User: Which surface of the target does this binder cover? The target is a four helix bundle protein from unclassified Candidatus Melainabacteria, and the design is an 81-residue minibinder.

Target: MKQNLINKIYYELDMIRLLSKMSCFVIQNEAENIKQDDFQLIFEDIEKRCWQISEFVENIESHKT

Starting binder: DQFAKAAVEIFKSLAKKSNNGEFVYFLGQAAIPLIEEDSDDPEELVEIVRKLMREAIKKNIKKTKDPEDKKRYKKLLKELD

Co-folded model of the target and the binder:
């Protein structure tokens, strides 16, 4: 159970890393019509995954005892 | 292969939410090398990404009224051929 939650945390961290890599690529390729709304989608996904990580950490802590 | 599937999953999620085909196009271009690097048989995953890239650009071509934008979108679509 603890290892399963740890694996889920690493998965969400990988997703955040992918979002960062993809965002950098989009910026570096000088796409002319990328707007604030598009970057908002990326940051909303990142925030959701951060909340998931927090939830998994809380579950690990609650099962310690 | 886990990283390649994760890249496809992120791309599909963002492509579904975005109404900007240029954004979807360049996201897909970012995802494809990651898929190819991590997967022994990337062809199916890459085609999923390319299909969604084409669909997003075609939607933009249909709805845009600015001829300069339409020309740019058609150029991007041709690069997917």
């Amino acid at each position: 159970m603890k290892q399963n939650l740890i694996n889920k945390i690493y998965y969400e961290l990988d997703m955040i890393r992918l979002l960062s890599k993809m965002s950098c690529f989009v910026i570096q390729n000088e796409a002319e019509n990328i707007k604030q709304d598009d970057f908002q989608l990326i940051f909303e996904d990142i925030e959701k995954r951060c909340w998931q990580i927090s939830e998994f950490v809380e579950n690990i802590e609650s099962h310690k005892t | 292969d886990q990283f390649a599937k994760a890249a496809v999953e992120i791309f599909k999620s963002l492509a579904k939410k975005s109404n900007n085909g240029e954004f979807v196009y360049f996201l897909g271009q970012a995802a494809i090398p990651l898929i190819e690097e991590d997967s022994d048989d990337p062809e199916e995953l890459v085609e999923i990404v390319r299909k969604l890239m084409r669909e997003a650009i075609k939607k933009n071509i249909k709805k845009t009224k600015d001829p300069e934008d339409k020309k740019r979108y058609k150029k991007l679509l041709k690069e997917l051929d």

Reply: It covers a mostly helical surface with a hydrophobic middle. Binder helix 1 lies along target M15, L18, L19 and L41, while helix 2 covers target M22, F25 and the loop around I34. The binder's connecting loop meets target D38. All structures and binding effects here are computed, with no binder made or assayed.

User: What does the first step, binder substitution P33N, do?

Reply: It is predicted to improve binding and becomes the incumbent, the design that subsequent substitutions build on. Proline, in helix 2, has no steady target contact, whereas asparagine rests against target F25. Removing a proline may also relieve strain in the helix.

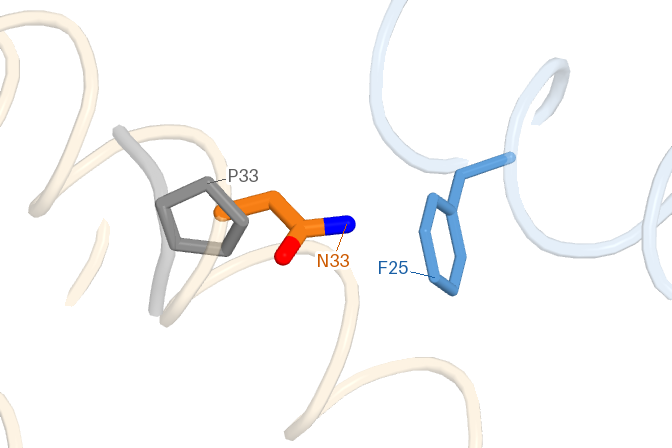
P33N beside target F25, with the old side chain gray, the new one orange and target residues blue. Each close-up shows one of several predicted models, with close polar atoms joined by dashes; the description keeps to bonds found in a majority of the models.

User: And A30V, in the same helix?

Reply: It scores below the incumbent, so alanine stays. Both side chains touch target M22 and F25, but with valine, binder Q29 and N33 lose contact with F25. The branched side chain probably crowds a close approach between helices.

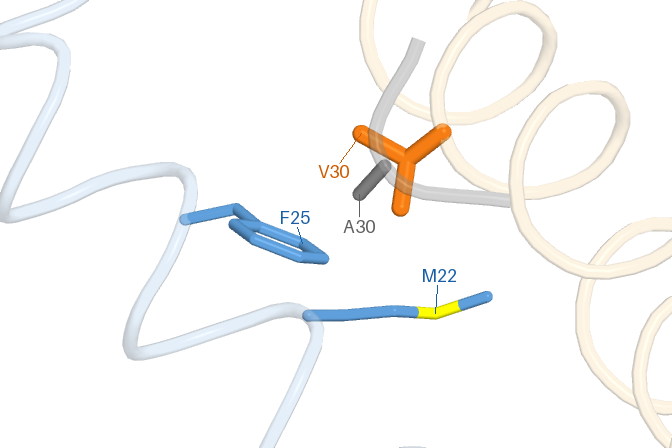
A30V with target M22 and F25.

User: What about F26W, one turn earlier?

Reply: This variant ranks higher and is carried forward. Phenylalanine touches target N29 and A31; tryptophan keeps N29 and trades A31 for F25, V26 and I34. Its larger ring plausibly buries more hydrophobic surface.

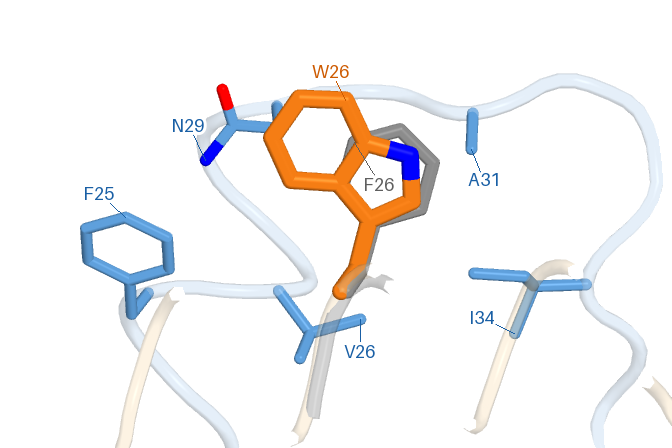
F26W among target F25, V26, N29, A31 and I34.

User: How does A6L fare in helix 1?

Reply: It is predicted to stabilize the complex and joins the incumbent. Alanine reaches only target M15, while leucine also meets Y11 and D14, suggesting that there is room here for a larger nonpolar group.

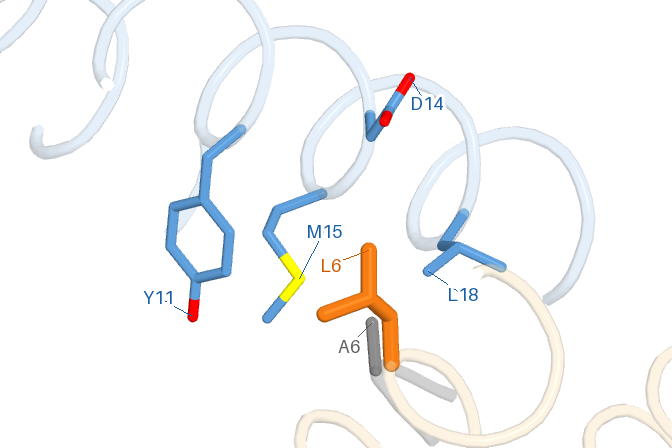
A6L with target Y11, D14, M15 and L18.

User: What happens with L14Y, further along that helix?

Reply: The result is a poorer predicted binder, so leucine remains. Tyrosine keeps target L19 and L41, adds I42 and hydrogen-bonds to D45. However, binder K17 loses its salt bridge to D45, and binder F23 loses target L41. The bulky ring may disturb its neighbors.

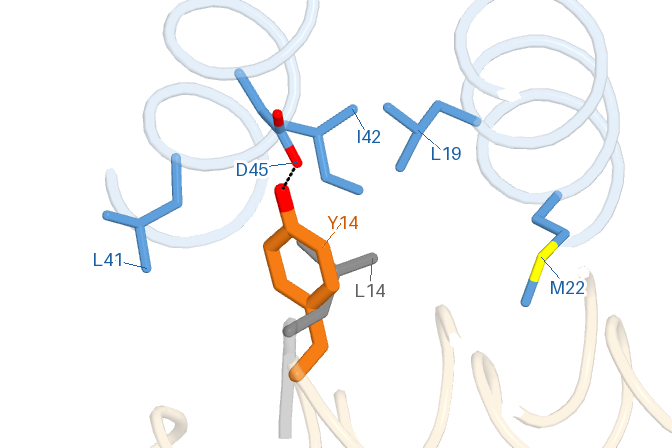
L14Y among target L19, M22, L41, I42 and D45.

User: Does E9V change anything?

Reply: It ranks about level, and glutamate stays. Valine preserves this helix 1 contact with target M15 but loses the hydrogen bond to Y11, which suggests that bond contributes little.

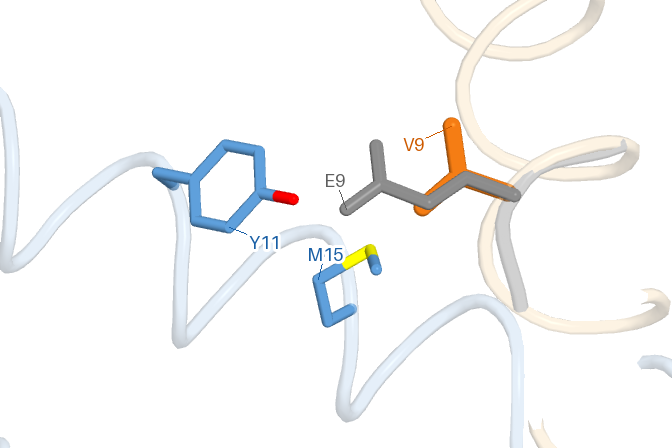
E9V beside target Y11 and M15.

User: What about L6F?

Reply: Predicted binding is essentially unchanged, so leucine is retained. Phenylalanine touches target L18 as well as Y11, D14 and M15, but leucine may already fill the useful space.

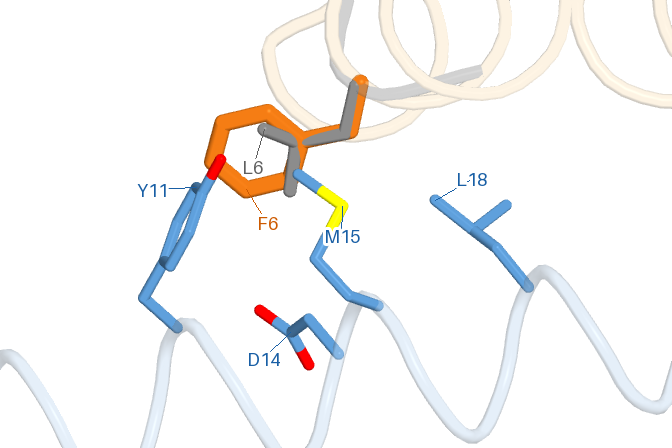
L6F with target Y11, D14, M15 and L18.

User: How does the pair N20R+A30L do?

Reply: It scores far below the incumbent, and neither substitution is kept. In the binder's loop, arginine retains the hydrogen bond to target N33's backbone, touches K35 and replaces a hydrogen bond to D38 with a salt bridge. Leucine, like alanine, meets target M22 and F25, but binder L14 and F23 lose target L41 and V26, respectively. Crowding is plausible, though this step alone cannot separate the substitutions.

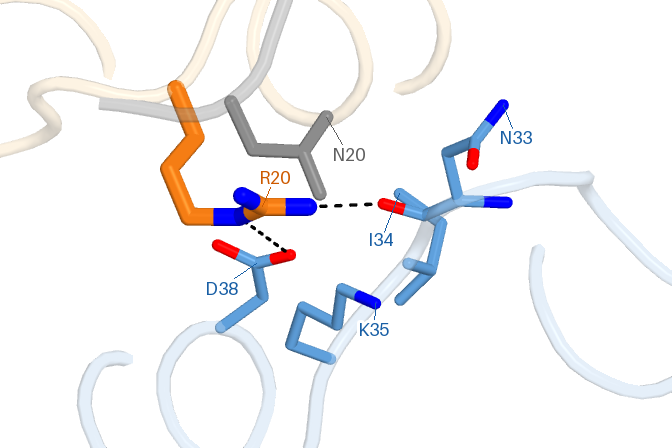
N20R with target N33, I34, K35 and D38.

User: And K17R, at the end of helix 1?

Reply: The ranking hardly moves, leaving lysine in place. Either residue forms a salt bridge with target D45. Arginine also leans on target L41 and hydrogen-bonds to its backbone, without evident benefit.

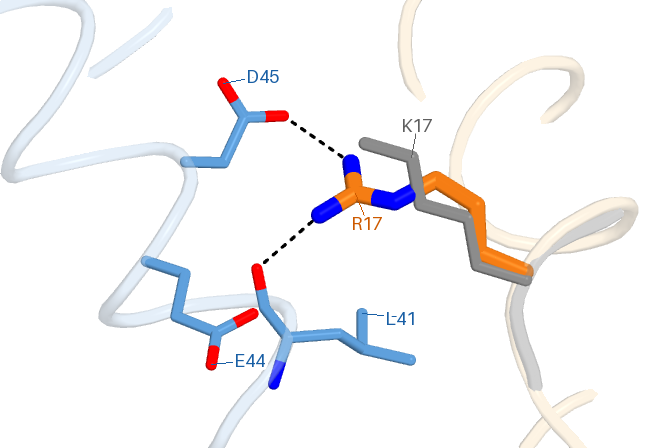
K17R near target L41, E44 and D45.

User: What comes of L14A+F23L?

Reply: It is predicted to impair binding severely and is dropped. Alanine loses target L19 and only grazes L41. In helix 2, leucine keeps target I34 and D38 but gives up V26, F39, L41 and I42. Shrinking both side chains probably leaves this hydrophobic patch underfilled, although the share of each is unknown.

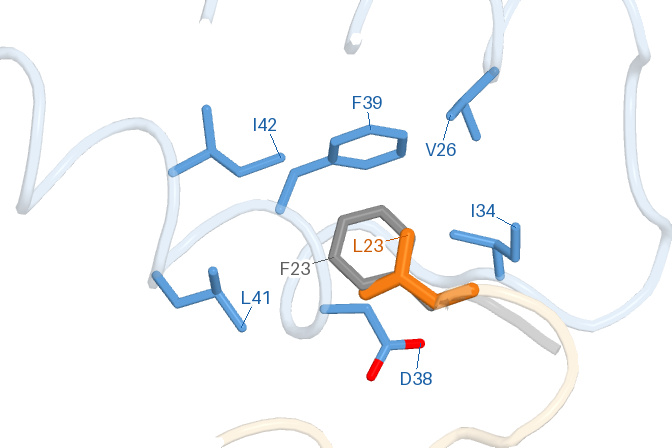
F23L among target V26, I34, D38, F39, L41 and I42.

User: What does E22N do near the start of helix 2?

Reply: It scores about the same and is not adopted. Asparagine still touches target N33 but lacks glutamate's hydrogen bond to it, so that bond appears dispensable.

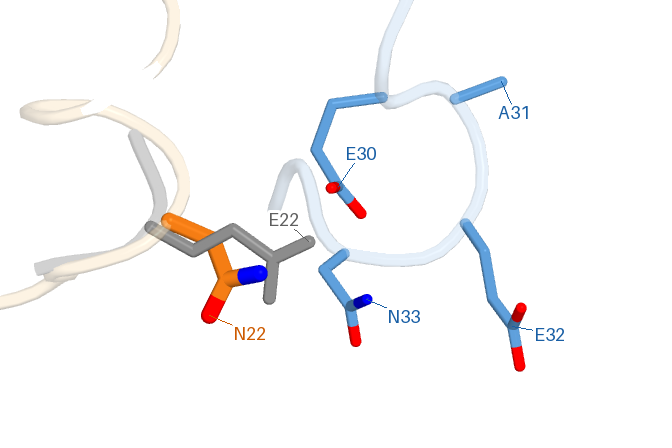
E22N beside target E30, A31, E32 and N33.

User: How about F23M?

Reply: It is a comparable predicted binder, and phenylalanine stays. Methionine holds target I34, D38 and F39 while losing V26, L41 and I42. A flexible hydrophobic chain apparently suffices, though the contacts do not explain why those losses cost so little.

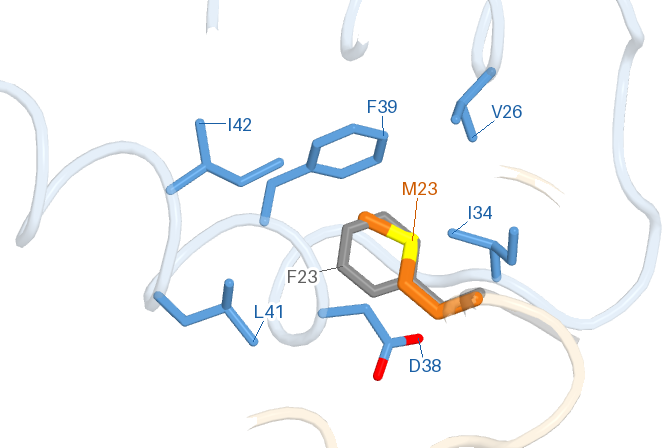
F23M among target V26, I34, D38, F39, L41 and I42.

User: And N20R by itself?

Reply: It ranks alongside the incumbent, which keeps asparagine. Arginine again bonds to target N33's backbone and forms a salt bridge with D38, perhaps offset by repulsion from target K35. This points to A30L as the likely cause of the earlier pair's large drop.

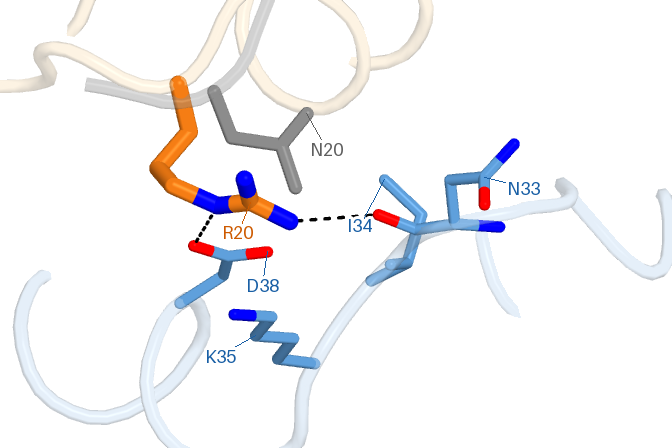
N20R with target N33, I34, K35 and D38.

User: What about F3D+E22D?

Reply: Together they are predicted to improve binding, and both enter the incumbent. Early in helix 1, aspartate gives up phenylalanine's contacts with target D14 and K21, keeps L18 and forms a salt bridge with R17. Binder D22 touches target N33 without the former hydrogen bond. The new charge pairing is a plausible explanation, but neither substitution is assessed alone.

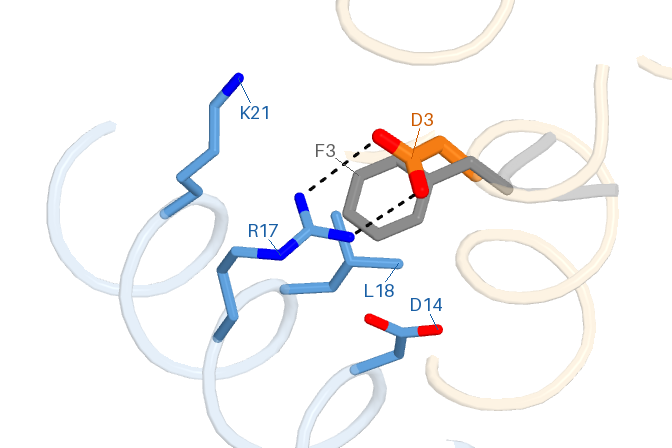
F3D with target D14, R17, L18 and K21.

User: How does binder N33M compare?

Reply: It scores about even, so asparagine remains. Both residues lie against target F25. That such different side chains do equally well suggests the earlier gain here comes from removing proline.

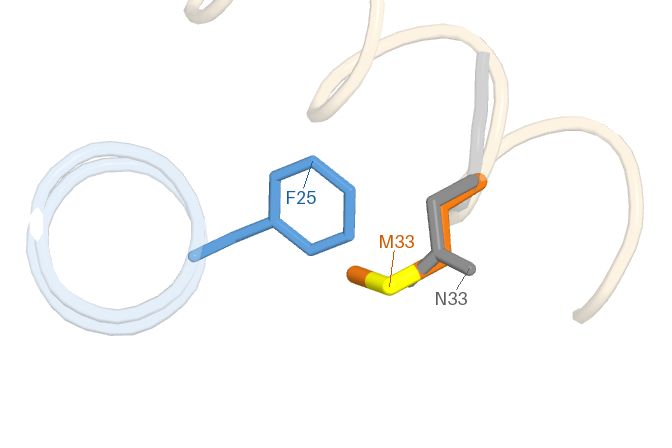
N33M beside target F25.

User: And L34I, next door?

Reply: The complex's predicted stability is much the same, and leucine stays. Isoleucine keeps target K21 and M22 but loses L18, a contact that seems to matter little here.

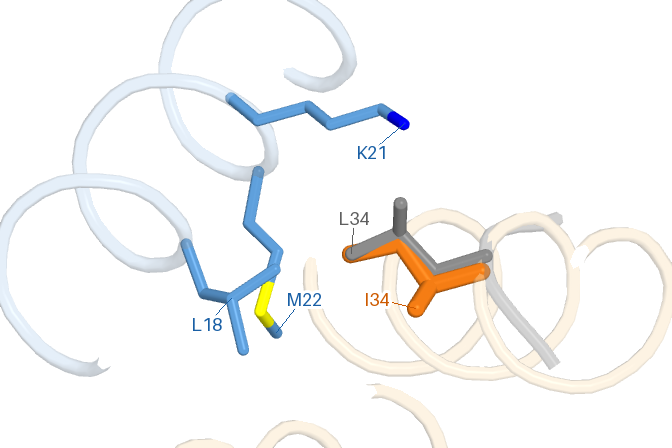
L34I with target L18, K21 and M22.

User: Which design ranks highest overall?

Reply: The incumbent carrying F3D+A6L+E22D+F26W+P33N. It ranks far higher than the start, and its interface is predicted with confidence.

Final binder: DQDAKLAVEIFKSLAKKSNNGDFVYWLGQAAINLIEEDSDDPEELVEIVRKLMREAIKKNIKKTKDPEDKKRYKKLLKELD

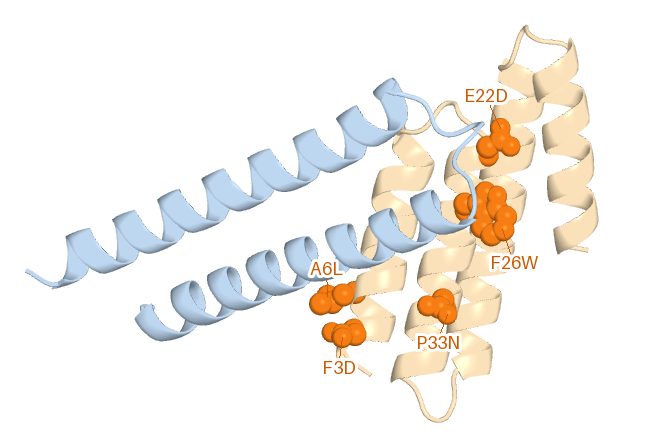
The whole final complex, with the target pale blue, the binder pale orange and side chains that differ from the start as orange spheres.

User: What does this target want from a binder?

Reply: The predictions favor hydrophobic side chains sized to the available space. On the binder, that means leucine or phenylalanine at position 6 against target Y11 and M15, tryptophan at 26 against target F25 and V26, and phenylalanine or methionine at 23 against target I34. Binder I10 and L27 sit on the hydrophobic middle around target M22, though no variant probes them.

At the edges, they favor the binder aspartates at 3 and 22 taken together, with D3 facing target R17. Binder position 33 does better with asparagine or methionine than with proline, while 9, 17, 20 and 34 tolerate the alternatives tried.

They favor keeping binder position 30 as small as alanine, and they disfavor tyrosine at 14 or shrinking 14 and 23 together.